Calmodulin asks a binder to handle two kinds of chemistry at once. Its binding surfaces are lined with methionine, phenylalanine and leucine, yet bordered by glutamate and aspartate. A partner has to cover the greasy patches while presenting something compatible to the charges right beside them. Here that partner is a 67-residue minibinder with two helices, mutated one position at a time.

Every structure and outcome below is a computed prediction, and none has been tested by experiment.

The calmodulin target: MADQLTDEQIAEFKEAFSLFDKDGDGCITTKELGTVMRSLGQNPTEAELQDMINEVDADGNGTIDFPEFLNLMARKMKDTDSEEELKEAFRVFDKDQDGFISAAELRHVMTNLGEKLTDEEVDEMIREADVDGDGQINYEEFVKVMMAK

The starting binder, which is the first running best: SFARKRRSYISFTLKFAYFAAKTEAKIEKTKDGKLRRKLIAYFLWFKIMASISLPFFFEVIEEERRQ

The two are predicted to dock like this:
């Protein structure tokens, strides 16, 4: 549910959408979406852009309004909140099954998706989760980050 | 504050990474190409959501418009 976002975050997203929706019809097209994605360093194909629309377009009319987008993204991120799902995800990160997630493992997951995180970005992600400062994320720390609002 | 927005970005990115790891495990188990296309679509939407919640995103957009 979108209540995981603050009112300030929602207002920022509304402002950003109004910048993308230059023709003022309240809808995002693949052209507008492609421009945004390229400014973020991504180069999706037309098929990938259409897939993005299809995943958010709940009523199947080929367009996306802003509340529909917010609700869908919040639900998708919330799907990782169940403890059973967190255990499965932790095992994917912890490939050598030593009970810890390292920077290299975190980078590997994101790289497979085409995201080239800098070393600093990965270190920041580790620091956010690593309350004991050992440079790795154990399961308890992982669960705390994922269940925090 | 800027520090609060940065912590929100980091937390949001970590949550997506965990979702992606779960989905990749399912993709490997099933070899489902449609699920992989969905994961890529979700990742691209994640990039937008994460970027929007940072003041930096607006500067990037403004710079692109000037050029």
């Amino acid at each position: 549910m979108a209540d995981q976002l603050t009112d300030e975050q929602i207002a920022e997203f509304k402002e950003a959408f109004s910048l993308f929706d230059k023709d003022g019809d309240g809808c995002i097209t693949t052209k507008e979406l492609g421009t945004v994605m390229r400014s973020l360093g991504q180069n999706p194909t037309e098929a990938e852009l259409q897939d993005m629309i299809n995943e958010v377009d709940a009523d199947g009319n080929g367009t996306i309004d802003f509340p529909e987008f917010l609700n869908l993204m919040a639900r998708k991120m919330k799907d990782t909140d169940s403890e059973e799902e967190l255990k499965e995800a932790f095992r994917v990160f912890d490939k050598d099954q030593d009970g810890f997630i390292s920077a290299a493992e975190l980078r590997h997951v994101m790289t497979n998706l085409g995201e080239k995180l800098t070393d600093e970005e990965v270190d920041e992600m580790i620091r956010e989760a690593d309350v004991d400062g050992d440079g790795q994320i154990n399961y308890e720390e992982f669960v705390k980050v994922m269940m925090a609002k | 504050s800027f520090a609060r927005k940065r912590r929100s970005y980091i937390s949001f990115t970590l949550k997506f990474a965990y979702f992606a790891a779960k989905t990749e495990a399912k993709i490997e188990k099933t070899k489902d190409g449609k699920l992989r296309r969905k994961l890529i679509a979700y990742f691209l939407w994640f990039k937008i959501m994460a970027s929007i919640s940072l003041p930096f995103f607006f500067e990037v957009i403004e710079e692109e418009r000037r050029q």

## Variant 1: Y18R

Y18R, in the binder's first helix, is disfavored by the calculation. The original tyrosine rests against target F93, F142 and M146, a hydrophobic cluster well suited to an aromatic ring. The arginine variant cannot be placed reliably, so its contacts are unknown, but bringing a charge into that cluster is probably costly.

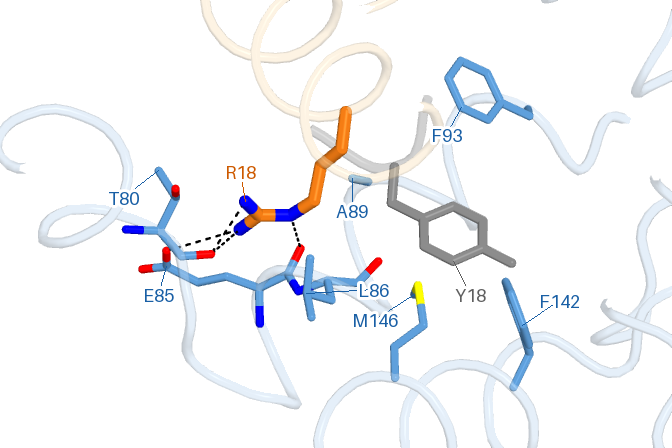
Y18R near target F93, F142 and M146, with the old side chain in gray, the new one in orange and target residues in blue. Each close-up shows one of several predicted models, with close polar atoms joined by dashes; a bond that most other predictions lack is treated as absent in the text.

## Variant 2: A41L

The calculation disfavors A41L, in the second helix. Binder A41 fits against target D51 and M52 with only a methyl group. Leucine may need more room than this spot offers, although the mutant complex is too uncertain to show a clash.

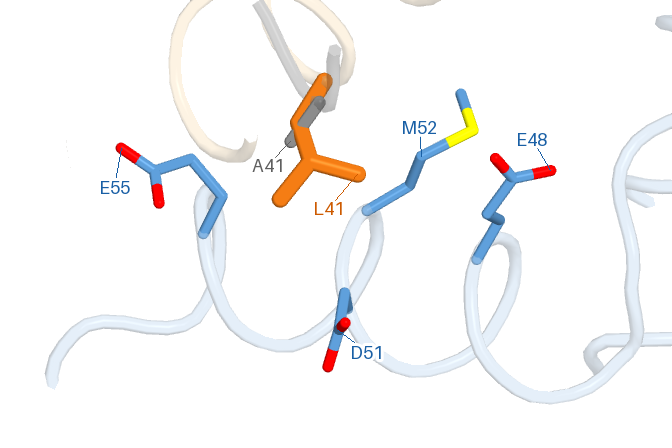
A41L beside target E48, D51, M52 and E55.

## Variant 3: F12Y

F12Y is neither favored nor disfavored, so the running best stays. In the first helix, binder F12 lies against target M77. Tyrosine keeps the ring that suits a methionine neighbor, which could explain the tie, but there is no dependable structure to show where its hydroxyl goes.

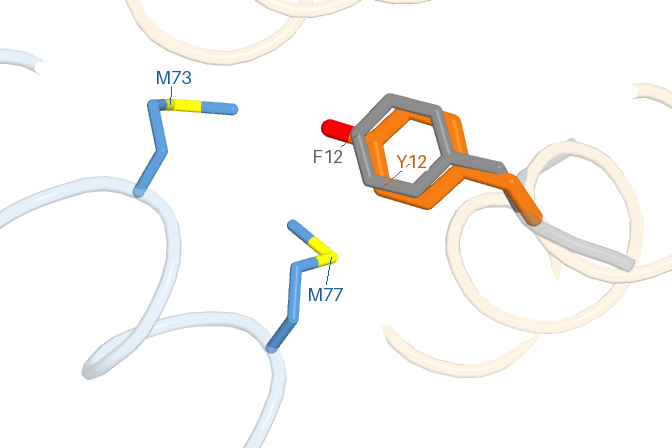
F12Y with target M73 and M77.

## Variant 4: Y18E

Y18E comes out disfavored. It removes the ring that meets target F93, F142 and M146, and leaves the binder's placement unresolved. With both a positive and a negative replacement faring worse than tyrosine, the likely lesson is that this patch prefers a large, uncharged side chain.

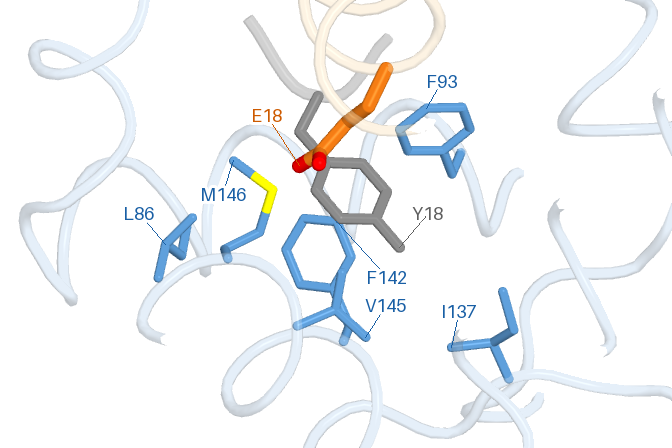
Y18E laid onto the earlier design's pose, among target F93, F142, V145 and M146.

## Variant 5: A41V

The calculation is indifferent to A41V, and alanine is kept. Valine still meets target D51 and M52 and also reaches E55. Elsewhere, binder Y9 and I10 pick up target E121, while binder K38 loses its contact with target E55. The salt bridges from binder K5 to target E8 and from binder K22 to target E85 also disappear. These changes may cancel out, and the position seems to accept valine more readily than the longer leucine.

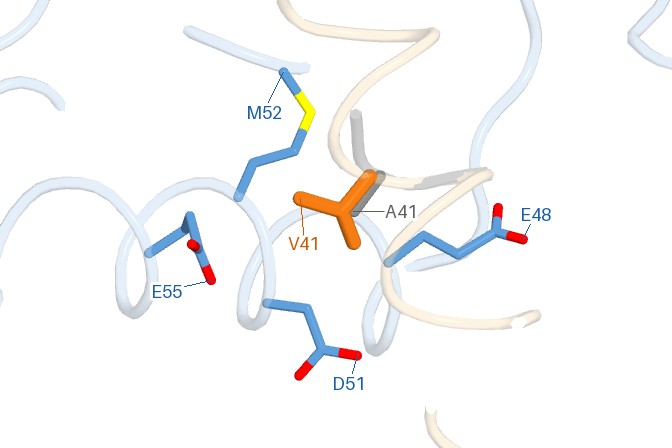
A41V next to target E48, D51, M52 and E55.

## Variant 6: L39I

L39I, in the second helix, is disfavored. Binder L39 has no consistent contact with calmodulin, and the variant gives no trustworthy complex, so contacts do not explain the result. Isoleucine branches closer to the backbone and is generally less comfortable in a helix, which may contribute.

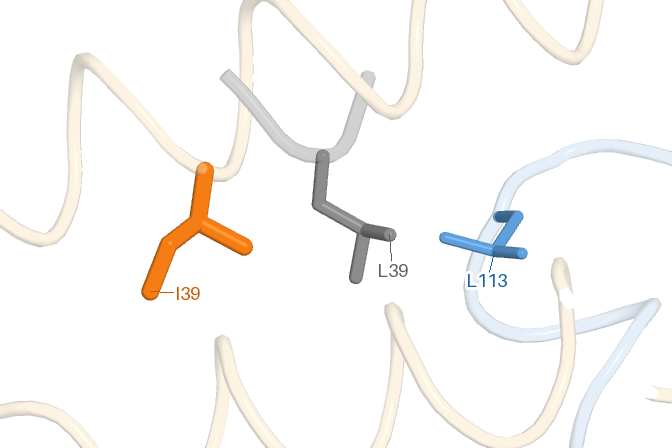
L39I overlaid on the earlier design's pose, with target L113.

## Variant 7: R37V

With R37V, the calculation favors the running best over the variant. Binder R37, in the second helix, forms a salt bridge with target D51. The mutant's position on the target is uncertain, but valine has neither the charge nor the reach for that pairing, a plausible reason for the drop.

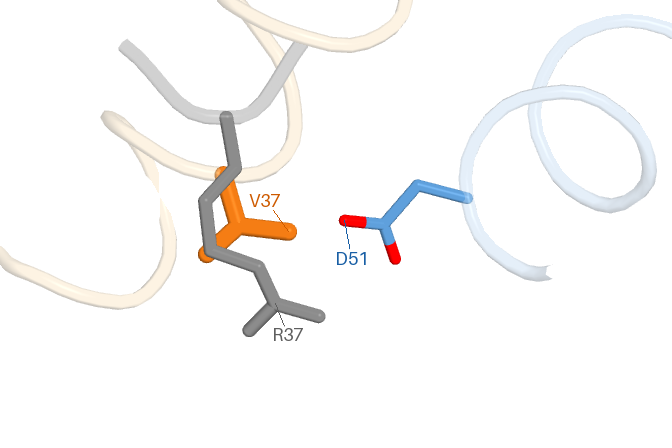
R37V laid onto the earlier design's pose, beside target D51.

## Variant 8: F46V

F46V finishes about level with the running best and is not carried forward. Binder F46, in the second helix, only grazes target M73, so removing the ring may sacrifice little. What valine does in its place cannot be read with confidence.

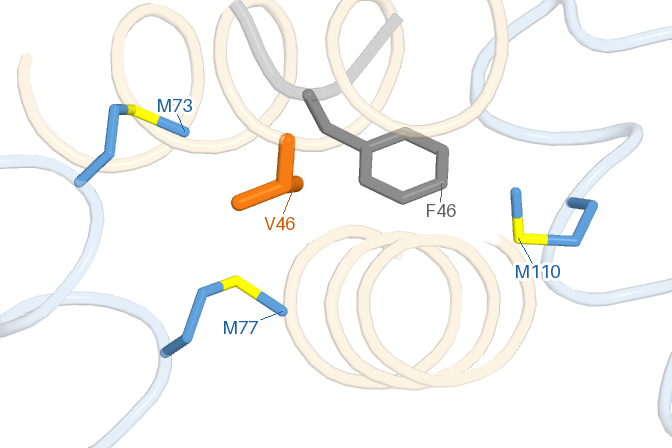
F46V superimposed on the earlier design's pose, with target M73, M77 and M110.

## Variant 9: F19V

The first-helix mutation F19V is disfavored by the calculation. Binder F19 leans on target T80, whereas the valine variant has no well-defined binding arrangement. A short side chain that branches at its first carbon may fail to reach the target, and may also support the helix less well.

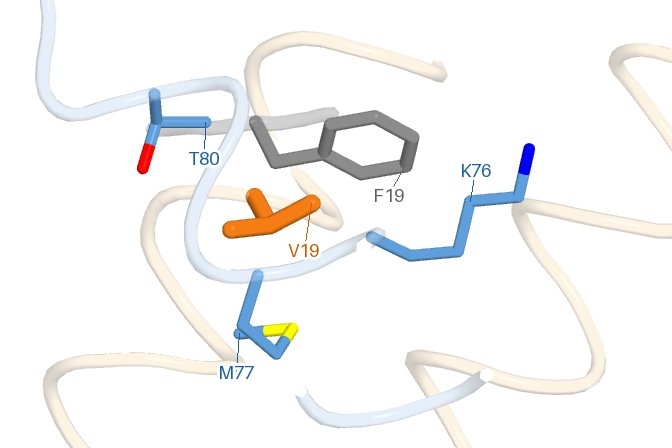
F19V laid onto the earlier design's pose, near target K76, M77 and T80.

## Variant 10: F46W

The calculation disfavors F46W. The phenylalanine's faint contact with target M73 offers little explanation, and the tryptophan's contacts cannot be assigned. Since the smaller valine is tolerated here, one reasonable inference is that the bulky indole ring crowds its surroundings.

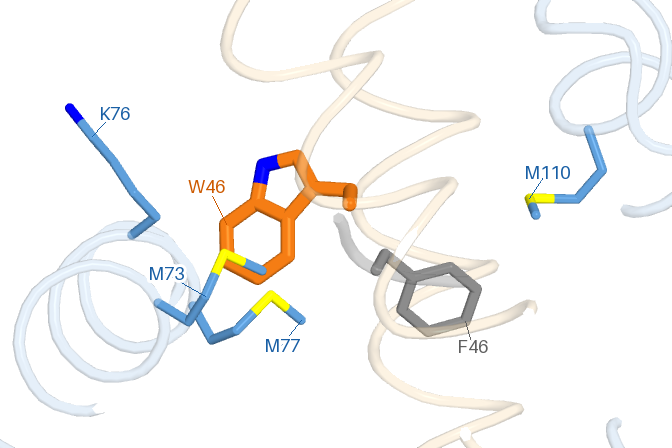
F46W overlaid on the earlier design's pose, among target M73, K76, M77 and M110.

## Variant 11: S11T

S11T draws no clear preference, so serine stays. This first-helix serine has no regular partner on calmodulin, and threonine merely brushes target E128. Binder A17 gains contact with target F93, and binder Y18 adds a hydrogen bond to target D81 and packing against L86. Meanwhile, the salt bridge from binder K5 to target E8 is lost. New contacts in a model evidently need not add up to a better design.

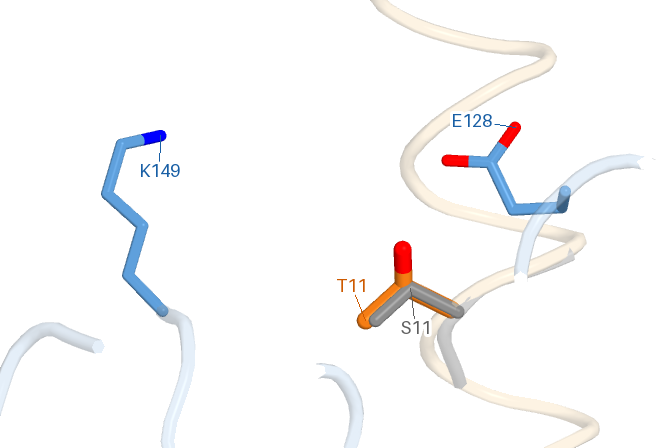
S11T with target E128 and K149.

## Variant 12: K15S

K15S is disfavored relative to the running best. Binder K15, in the first helix, lies along target M77 and M146 and donates a hydrogen bond to the backbone of target A148. Lysine suits such a mixed site because it has a long hydrocarbon stem and a polar tip. Serine is probably too short for either job, though the mutant structure is too doubtful to confirm it.

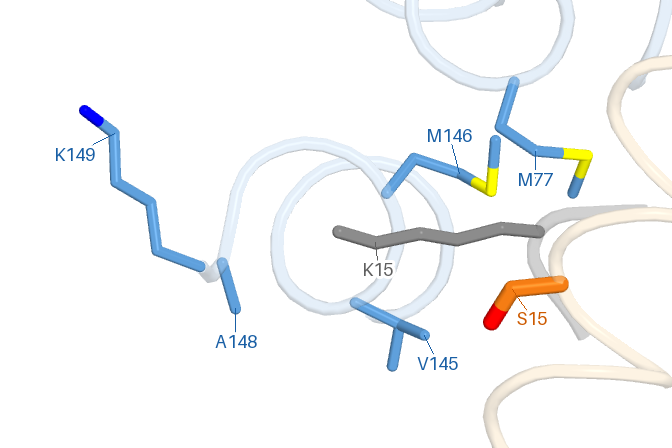
K15S laid onto the earlier design's pose, near target M77, M146 and A148.

## Variant 13: K5D

The charge reversal K5D is neither favored nor disfavored, and it is not kept. Binder K5, early in the first helix, pairs with target E8, while aspartate finds no lasting partner. Binder K22 also loses its salt bridge to target E85, but binder Y18 gains a hydrogen bond to target D81, and binder F46 settles against target M77. The bridge to target E8 appears dispensable, since it also vanishes in the A41V and S11T ties.

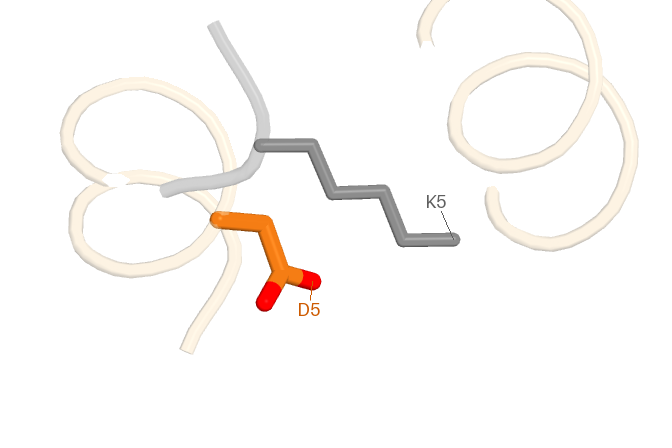
K5D with the old binder laid onto the new pose and no target residue close enough to be drawn.

## Variant 14: P55Q

P55Q is strongly favored by the calculation and becomes the running best. Binder P55 makes no steady contact, and glutamine only skims target L40 and E115, so direct contacts hardly account for a gain this large. The backbone offers a likelier reason. Proline lacks the amide hydrogen that a helix uses for hydrogen bonding, and this one sits within the second helix. Glutamine could let that helix adopt a more suitable shape.

The binder also shifts on the target. Binder R4 now lies against target E8 and forms a salt bridge with target E12, and binder R7 reaches target A148. In exchange, binder K5 loses its bridge to target E8, and binder Y42 and S51 stop packing against target K76 and L40, respectively.

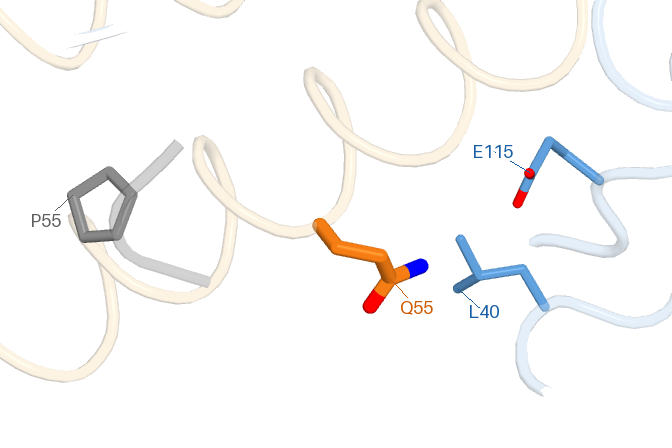
P55Q near target L40 and E115, with the old binder laid onto the new pose.

## Variant 15: F19L

Added to P55Q, F19L is favored and joins the running best. In the shifted complex, binder F19 touches target K76, D79 and T80, and leucine retains K76 and T80. Binder K15 gains a salt bridge with target D81, binder Y42 returns to target K76, and binder R4 hydrogen bonds to the backbone of target K149. Binder R7 gives up target A148.

Leucine is smaller than phenylalanine, but longer and more helix-friendly than valine, so it may keep the useful packing while letting its neighbors settle. The comparison with F19V is imperfect, because that variant still contains P55.

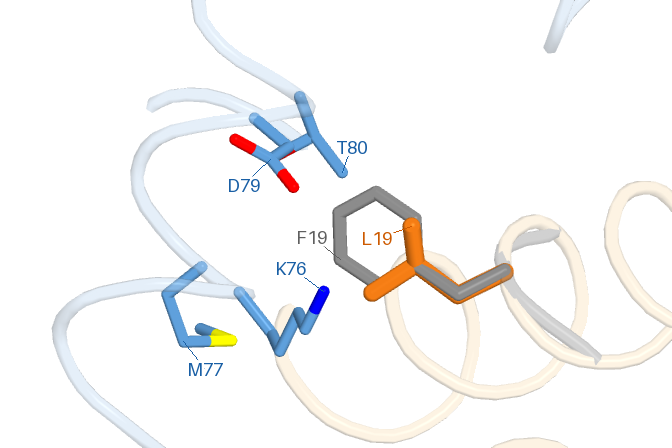
F19L beside target K76, M77, D79 and T80.

## Variant 16: R7K

The calculation disfavors R7K, so arginine remains. In the first helix, binder R7 hydrogen bonds to the backbones of target E128 and K144 and rests against E128 and V145. Lysine keeps only a glancing contact with E128. The hydrogen bond from binder K15 to target T80 also goes, as does a potentially repulsive approach of binder R65 to target R127. Since the charge is unchanged, the difference probably lies in arginine's broad guanidinium group, which can serve several acceptors at once.

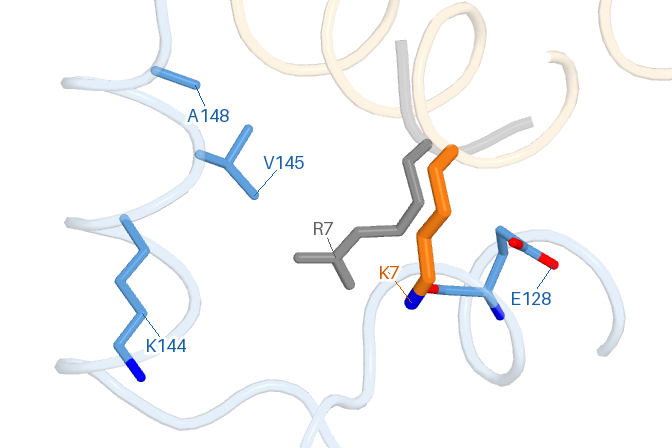
R7K among target E128, K144, V145 and A148.

## Variant 17: R37K

R37K is disfavored, leaving the running best unchanged. The salt bridge from binder R37 to target D51 dwindles to a marginal touch with lysine, and binder R4 loses its hydrogen bond to the backbone of target K149. Together with R37V, this suggests that the position needs arginine's reach and shape as well as its charge.

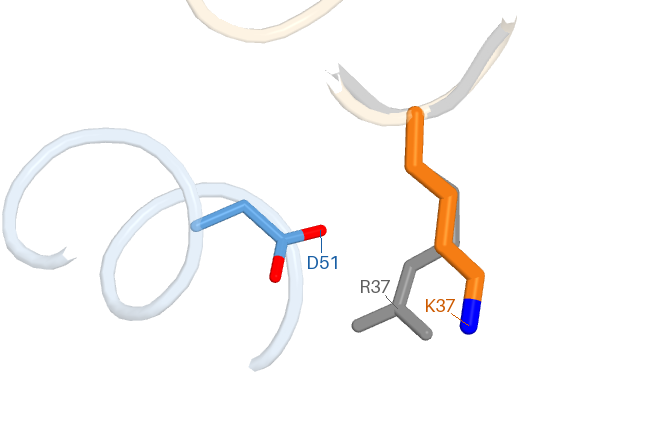
R37K next to target D51.

## The resulting design

The best design overall is F19L/P55Q, which the calculation favors over the start by a wide margin and whose interface is predicted with confidence.

Its sequence: SFARKRRSYISFTLKFAYLAAKTEAKIEKTKDGKLRRKLIAYFLWFKIMASISLQFFFEVIEEERRQ

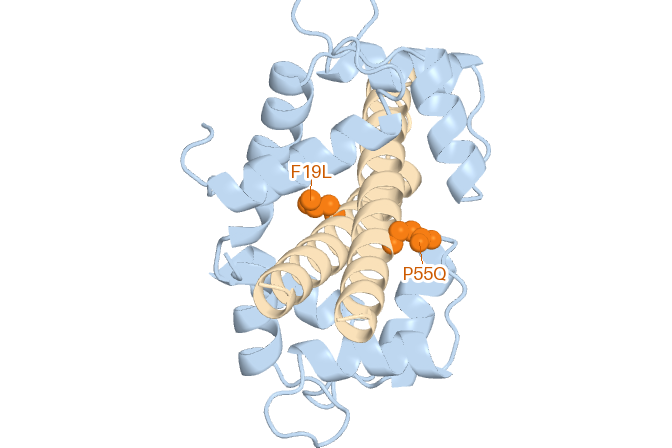
The whole final complex, with calmodulin in pale blue, the binder in pale orange and the side chains changed by F19L/P55Q as orange spheres.

## What calmodulin wants from a binder

The predictions favor helices that lay large hydrophobic side chains against calmodulin's methionine-rich surfaces. In the final model, binder W45 sits among target L33, M52, V56, I64, F69, L72 and M73, with binder L44, I48, M49 and I52 extending that face. Binder F12 and F16 cover target F13 and M77, while binder I10, L54 and F57 gather around target M125. Apart from F12, these positions are not mutated here, so their importance is inferred from contacts alone.

Around that core, the predictions favor long basic side chains on the binder: arginine at 7 for the target backbone, lysine at 15 for both packing and polar contacts, and arginine at 37 for target D51. They also favor tyrosine over the charged residues tried at 18, leucine at 19, alanine or valine at 41, and glutamine over proline at 55.

The changes to avoid, by the same predictions, are leucine at 41, tryptophan at 46, isoleucine at 39, short side chains at 15 or 19, and lysine in place of arginine at 7 or 37. Above all, they disfavor proline at 55 in the second helix, even though that position scarcely meets the target.